User: The target is a TraR/DksA family transcriptional regulator from Streptosporangiales.

Target sequence: MTNVADRQIPEYLDFVGPGWRGILMRTHTELLAVLPNYQVVQVKEKYGMLDVNLGAYVDPVTGEFGISRELGSRVSAILNAARDESRRTCEVCGEPGSETGQAWIKTLCPDHARPT

Starting binder: QTELERVRKKARKYIRKFREFLRELREEAERAAEDEEGEEDEEDRAADRFYLRQFQANLRYIIELLRELRRQ

This is the structural model for those sequences.
């Protein structure tokens, strides 16, 4: 028996810094409202942005593959909002942040962007 | 009906949805070109890319499911 929750965002919090966990949990809540059985392929940081990739969807009642175009637009908006918020949020602590570096772009607040 | 045939039927339905999506994209692009503004909303483009990725993910899943069912 495969538990849907085993492949949802709460199981993926450790793949990014703790400062983005709030964004992830809110995104999880929003996704549950429109796609209760959504599945995650990957959660990662990419170029200073939160990157949440979803996998295939099968309707839990009908067994139909995929989602409607309208529902896809709603899900895309949810994921893009999370990405946009992460661009302004320190990955380490969750305080306001901005992109730093050139080759290894991160989003960090001034305190965590400071060289040691 | 066998589980394999049920999955094939649903897969054919899904492929029809994909073809319809591609047709809608072509029609939208033709209308945008005729309006001379040319610029599409970035949110709409991101939604179309997301939806295309969903078709790809589900097609991949369907292929693997059919392979597994044929081995049974």
């Amino acid at each position: 028996m495969t538990n849907v929750a085993d492949r949802q965002i709460p199981e993926y919090l450790d793949f990014v810094g703790p400062g983005w966990r709030g964004i992830l949990m809110r995104t999880h809540t929003e996704l549950l409202a429109v796609l209760p059985n959504y599945q995650v392929v990957q959660v990662k940081e990419k170029y200073g942005m939160l990157d949440v990739n979803l996998g295939a969807y099968v309707d839990p009642v009908t067994g139909e593959f995929g989602i409607s175009r309208e529902l896809g637009s709603r899900v895309s908006a949810i994921l893009n909002a999370a990405r946009d918020e992460s661009r302004r949020t320190c990955e380490v602590c969750g305080e306001p942040g901005s992109e730093t570096g050139q080759a290894w772009i991160k989003t960090l607040c001034p305190d965590h962007a400071r060289p040691t | 009906q066998t589980e394999l045939e049920r999955v094939r039927k649903k897969a054919r339905k899904y492929i029809r949805k994909f073809r319809e999506f591609l047709r809608e994209l072509r029609e939208e692009a033709e209308r945008a070109a005729e309006d001379e503004e040319g610029e599409e909303d970035e949110e709409d483009r991101a939604a179309d890319r997301f939806y295309l990725r969903q078709f790809q993910a589900n097609l991949r899943y369907i292929i693997e499911l059919l392979r597994e069912l044929r081995r049974q």

All structures and binding effects discussed here are computed, not measured.

The first mutant has Tyr51Gln and Asn58Thr, on binder helix 2. Tyr51 hydrogen-bonds to the target's Ile67 backbone and lies against Ile67, Ser68 and Arg69; Asn58 touches target Ala56 and bonds to the Tyr57 backbone. Does this improve binding?

Advisor: Yes, an improvement is predicted, and this mutant becomes the parent. Gln51 keeps the backbone bond without the ring's packing, while Thr58 gives up its bond and rests against target Ala56 and Phe65. Binder Phe50 gains contact with target Ile67, and binder Lys13 stops packing against target Glu64. Threonine's methyl group may suit this nonpolar patch, but either mutation could be responsible.

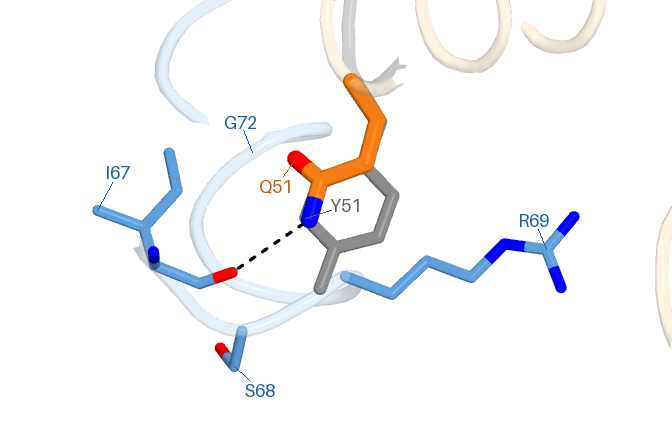
Tyr51Gln beside target Ile67, Ser68, Arg69 and Gly72, with the old side chain gray, the new one orange and target residues blue. Only one of the repeated predictions is pictured each time, with dashes for its possible hydrogen bonds; some don't hold up in repeat predictions, and the text doesn't count them.

User: Tell me what Tyr14Val with Phe50Ser does to affinity. Tyr14, on helix 1, covers target Phe65 and Gly66; Phe50, on helix 2, sits among target Leu54, Ile67, Gly72, Val75, Ser76 and Leu79.

Advisor: It lowers predicted affinity sharply, so the parent stays. The mutant cannot be placed reliably on the target. A small polar serine probably leaves a hydrophobic patch unfilled, though losing the ring at 14 may also matter.

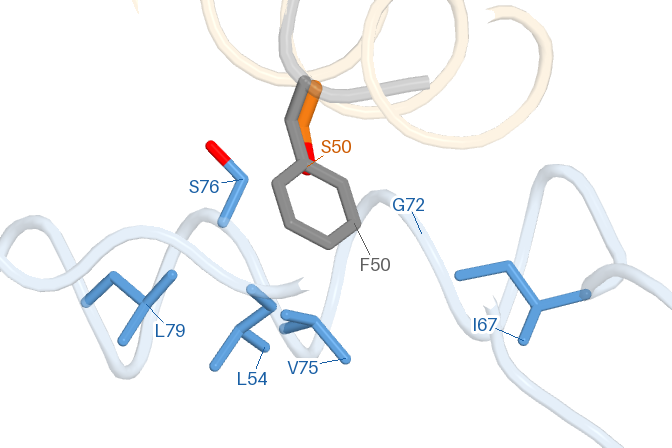
Phe50Ser among target Leu54, Ile67, Val75 and Leu79.

User: Is Tyr14His with Glu28Gln worth pursuing? On helix 1, Tyr14 meets target Phe65 and Gly66, and Glu28 forms a salt bridge with target Arg69.

Advisor: Not for binding, which is predicted to stay about the same, so neither is kept. His14 still touches Phe65, Gln28 hydrogen-bonds to Arg69, and binder Gln54 gains contact with target Ile67. A flat ring and a neutral hydrogen bond seem to be adequate substitutes.

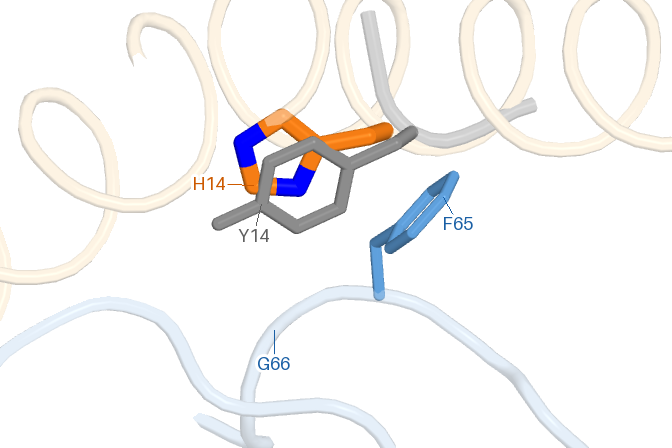
Tyr14His beside target Phe65 and Gly66.

User: Ala11 on helix 1 only grazes target Phe65, while Leu65 on helix 2 rests against it. Briefly: Ala11Met with Leu65Met, and binding?

Advisor: The pair impairs predicted binding and is dropped. Met11 finds no lasting partner, while Met65 still meets Phe65. Binder Val7, Lys10 and Tyr61 lose their packing against target Phe65, Gly63 and Val58, respectively, suggesting that the longer side chains disturb the fit around these target loops.

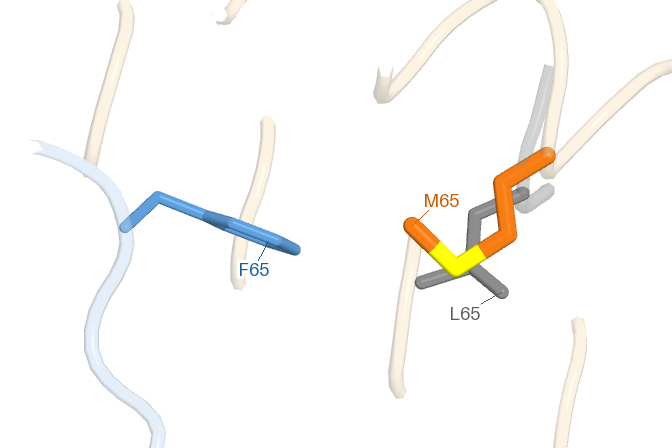
Binder mutation Leu65Met next to target Phe65.

User: Lys10, on helix 1, touches target Gly63 and Phe65 and bonds to the Gly63 backbone. The backbone of Ala46, on helix 2, bonds to target Ser76. Does Lys10Arg with Ala46Glu improve binding?

Advisor: No; predicted binding is neither better nor worse, and the parent stands. Arg10 keeps the packing but loses the hydrogen bond. Glu46 bonds to target Asn80 and forms a salt bridge with Arg83. Such polar pairs may gain little because water competes for them.

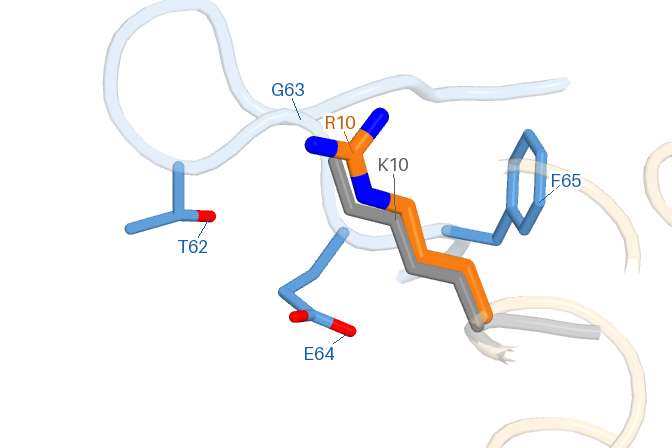
Lys10Arg beside target Thr62, Gly63, Glu64 and Phe65.

User: Val7, on helix 1, touches target Phe65, and Ala47, on helix 2, touches target Ser73. What does Val7Lys with Ala47Leu do to affinity?

Advisor: It greatly lowers computed affinity, and both are discarded. No dependable bound arrangement emerges, so the cause is uncertain. Lysine may put a charge against the nonpolar Phe65 ring, or leucine may be too bulky so near the target helix.

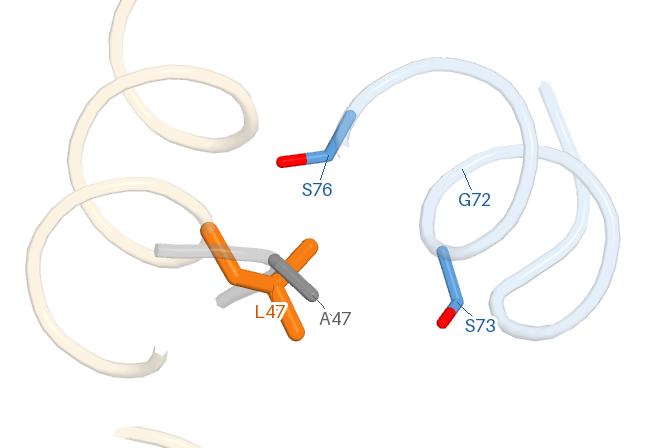
Ala47Leu facing target Gly72, Ser73 and Ser76.

User: Is Gln51Leu with Thr58Ile worth pursuing? Gln51 bonds to the target's Ile67 backbone, and Thr58 contacts target Ala56 and Phe65.

Advisor: No, it is predicted to bind worse, so the parent remains. Leu51 lies against target Ile67, Arg69 and Gly72, and Ile58 keeps threonine's partners. Binder Ala47 and Gln54 even gain hydrogen bonds to target Ser76 and Tyr57, and binder Ala57 reaches target Ala56. Losing glutamine's backbone bond may outweigh all this, or isoleucine may fit less comfortably.

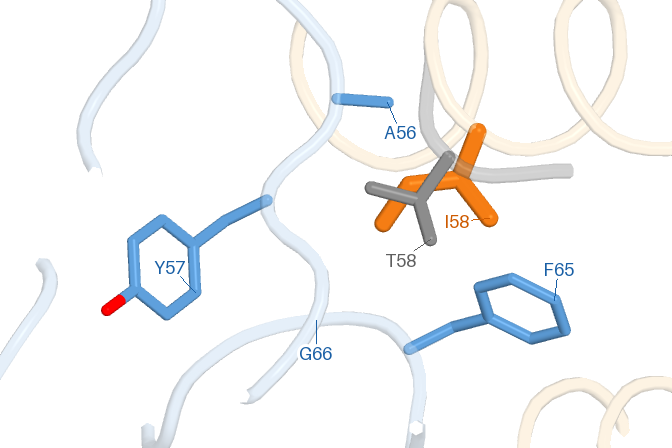
Thr58Ile near target Ala56, Tyr57, Phe65 and Gly66.

User: Tyr14 lies over target Phe65 and Gly66, and Gln54, on helix 2, bonds to the target's Gly55 backbone. Briefly: Tyr14Phe with Gln54His, and binding?

Advisor: The pair improves predicted binding, making this the new parent. Phe14 keeps the same contacts without the hydroxyl. His54 bonds to the backbones of target Gly55 and Ile67 and nestles against Ala56, Tyr57, Gly66 and Ile67. Binder Lys17 now bonds to the target's Phe65 backbone, while binder Lys13 and Gln51 lean on target Glu64 and Arg69. Histidine plausibly helps by bridging two stretches of target loop, although its effect cannot be separated from that of Phe14.

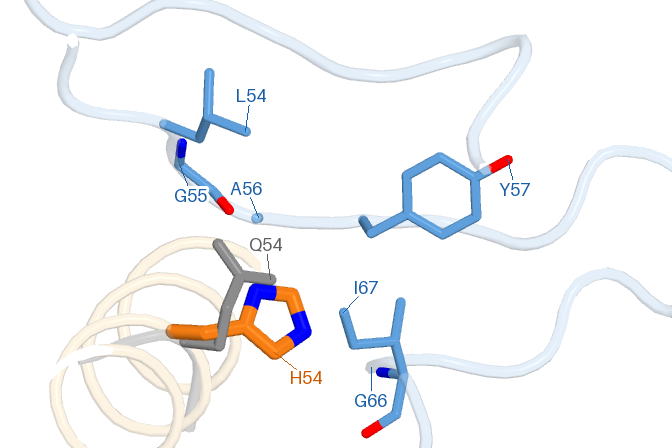
Gln54His among target Gly55, Ala56, Tyr57, Gly66 and Ile67.

User: Arg8, on helix 1, has no stable target contact, and Ala46 now just brushes target Ser76 and Asn80. Is Arg8Glu with Ala46Glu an improvement?

Advisor: No; modelled binding is about level, and neither is carried forward. Glu8 also lacks a steady partner. Glu46 again pairs with target Asn80 and Arg83 without evident benefit, which suggests these contacts are worth little.

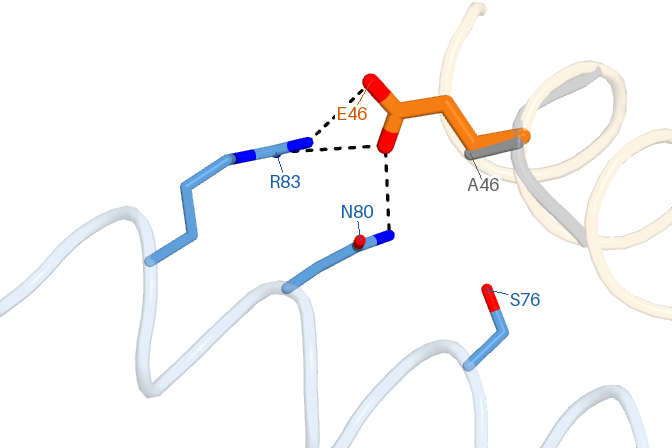
Ala46Glu near target Ser76, Asn80 and Arg83.

User: Tell me what Phe21Asp with Phe50Ala does to affinity. Phe21, on helix 1, leans on target Arg69, and Phe50 covers target Gly72, Val75, Ser76 and Leu79.

Advisor: It lowers expected affinity steeply, so the parent is kept. There is no trustworthy model of this complex. Alanine probably cannot fill the space beside Gly72, and aspartate's possible attraction to Arg69 brings no rescue. Either ring's loss could contribute.

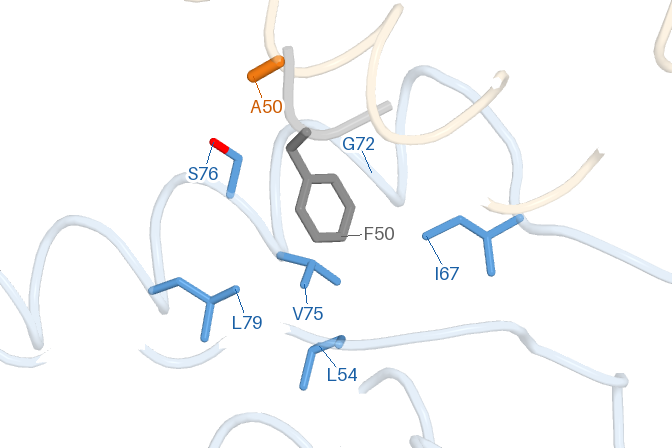
Phe50Ala, overlaid on the parent's pose, near target Gly72, Val75, Ser76 and Leu79.

User: In this parent, Lys10 bonds to the target's Thr62 backbone and touches Gly63 and Phe65. Glu24, on helix 1, forms a salt bridge with target Arg69. Is Lys10Arg with Glu24Asp worth pursuing?

Advisor: Not for binding; the prediction is essentially unchanged, and the parent stays. Arg10 retains only the packing, and the shorter Asp24 scarcely reaches Arg69. That bridge may be dispensable because binder Glu28 and Asp48 also pair with Arg69.

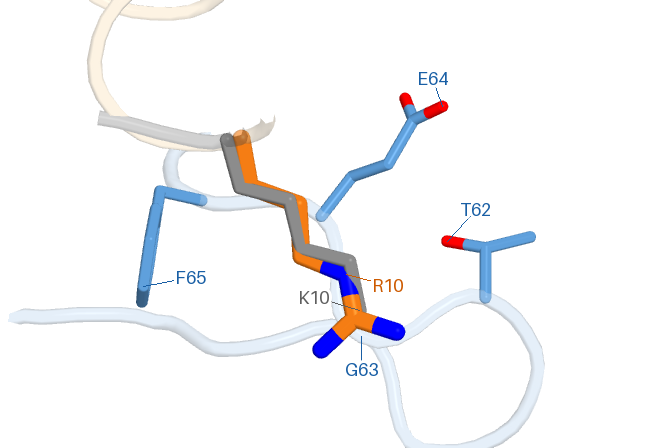
Lys10Arg along the target loop from Thr62 to Phe65.

User: Phe14 rests on target Phe65 and Gly66, and Glu24 pairs with target Arg69. Briefly: Phe14Ile with Glu24Ala, and binding?

Advisor: The pair severely impairs predicted binding and is set aside. No convincing bound position is found. Since the Glu24 bridge seems expendable, suspicion falls on replacing a flat ring with branched isoleucine, though removing the charge at 24 altogether may also hurt.

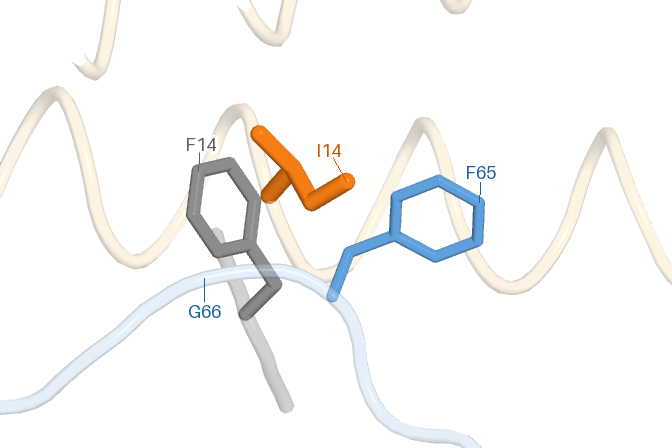
Phe14Ile beside target Phe65 and Gly66.

User: Lys13, on helix 1, lies against target Glu64 and forms a salt bridge with it. Tyr61, on helix 2, touches target Ala56, Val58 and Phe65. Does Lys13His with Tyr61Ile improve binding?

Advisor: No, a large regression is predicted, and neither is retained. His13 hardly meets Glu64, and Ile61 reaches only Ala56. Lost coverage of Val58 and Phe65 is a plausible cause, as is the missing salt bridge.

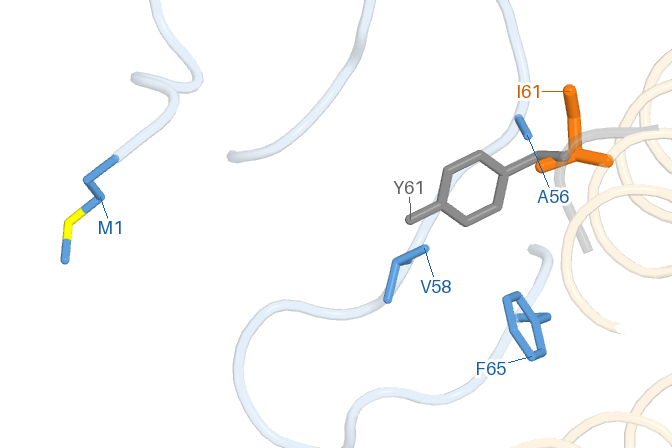
Tyr61Ile near target Ala56, Val58 and Phe65.

User: What does Lys13Tyr with Ala57His do to affinity? Lys13 pairs with target Glu64, and Ala57, on helix 2, sits against target Gly55.

Advisor: It leaves computed affinity about the same, so the parent stands. Tyr13 only skims Glu64, and His57 still meets Gly55. The salt bridge therefore looks optional, pointing to Tyr61Ile as the likelier problem in the previous mutant.

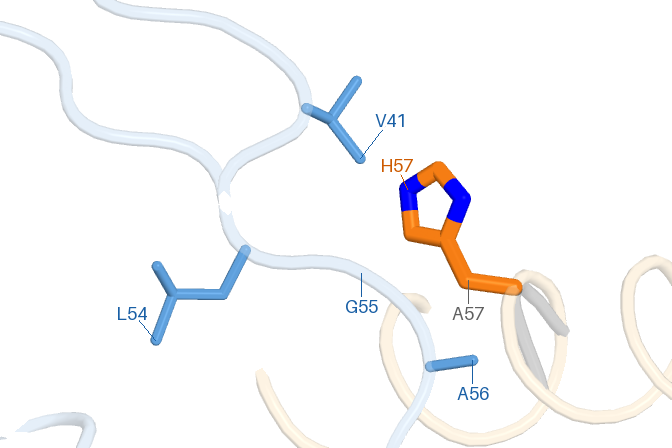
Ala57His near target Val41, Leu54, Gly55 and Ala56.

User: Gln51 bonds to the target's Ile67 backbone and touches Arg69; Tyr61 covers target Ala56, Val58 and Phe65. Is Gln51Lys with Tyr61Phe worth pursuing?

Advisor: No, it is expected to bind far worse and is dropped. Phe61 keeps tyrosine's partners. Lys51 loses the backbone bond, bonds to target Ser73 and lies against Gly72 and Arg69, bringing positive charges together. Binder Asp48 loses its bridge to Arg69, and binder Ala47 and His54 lose contact with target Ser73 and Gly66. Repulsion and the lost backbone bond are likely causes, though tyrosine's hydroxyl could matter too.

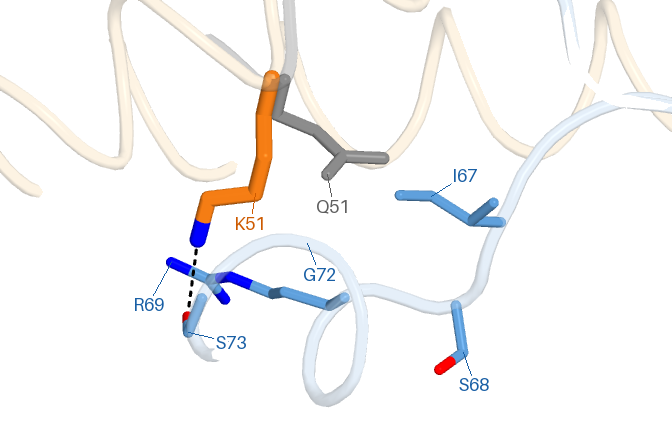
Gln51Lys beside target Ile67, Arg69, Gly72 and Ser73.

User: On helix 1, Leu25 grazes target Arg69, and Glu30 has no consistent target contact. Briefly: Leu25Val with Glu30Gln, and binding?

Advisor: No appreciable effect is predicted, and the parent remains. Val25 still just brushes Arg69 and Gln30 finds no target partner, although binder Gln51 stops packing against Arg69. Both positions seem peripheral.

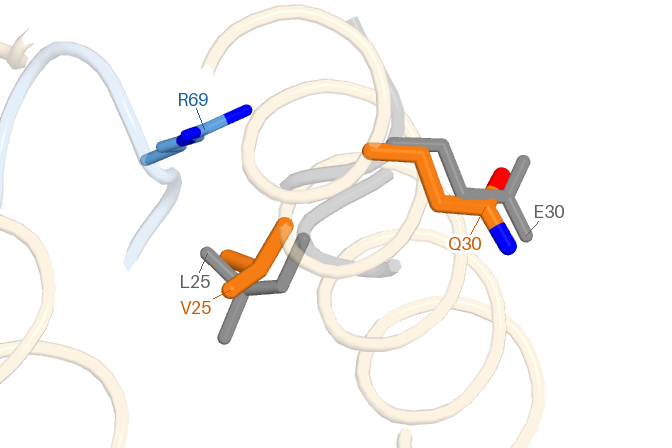
Leu25Val and Glu30Gln with target Arg69.

User: Which design is best overall, and what does this target want from a binder?

Advisor: The best carries Tyr14Phe, Tyr51Gln, Gln54His and Asn58Thr. It is predicted to bind far better than the starting binder, with a confidently modelled interface.

Its sequence: QTELERVRKKARKFIRKFREFLRELREEAERAAEDEEGEEDEEDRAADRFQLRHFQATLRYIIELLRELRRQ

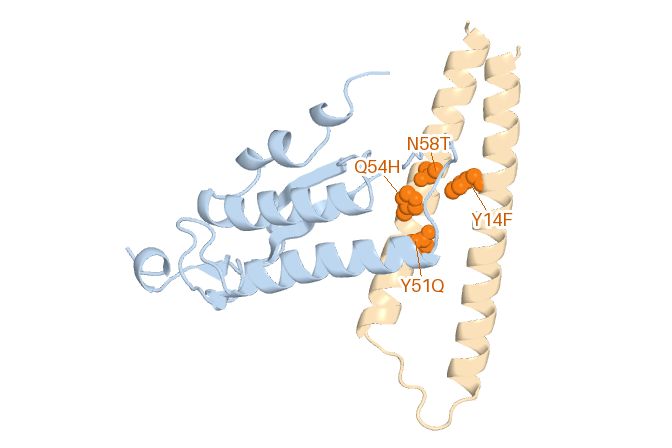
The final complex, with the target pale blue, the binder pale orange and side chains that differ from the start as orange spheres.

The predictions favor a largely nonpolar cradle around target Phe65, formed by binder Val7, Phe14, Thr58, Tyr61, Ile62 and Leu65, with rings at 14 and 61. They favor side chains that hydrogen-bond to the target's loop backbone, here Gln51 and His54. Against the target helix, they favor a large hydrophobic Phe50 and a small Ala47, with binder Phe21 and acidic side chains at 24, 28 and 48 surrounding target Arg69. Individual salt bridges from binder positions 13, 24 and 28 appear negotiable.

Because the mutations come in pairs, the cautions for single positions are inferences. The predictions disfavor shrinking Phe50, swapping the rings at 14 or 61 for branched side chains, putting lysine at 7 or 51, trading the backbone bond at 51 for nonpolar contact, and crowding positions 11, 47, 58 or 65.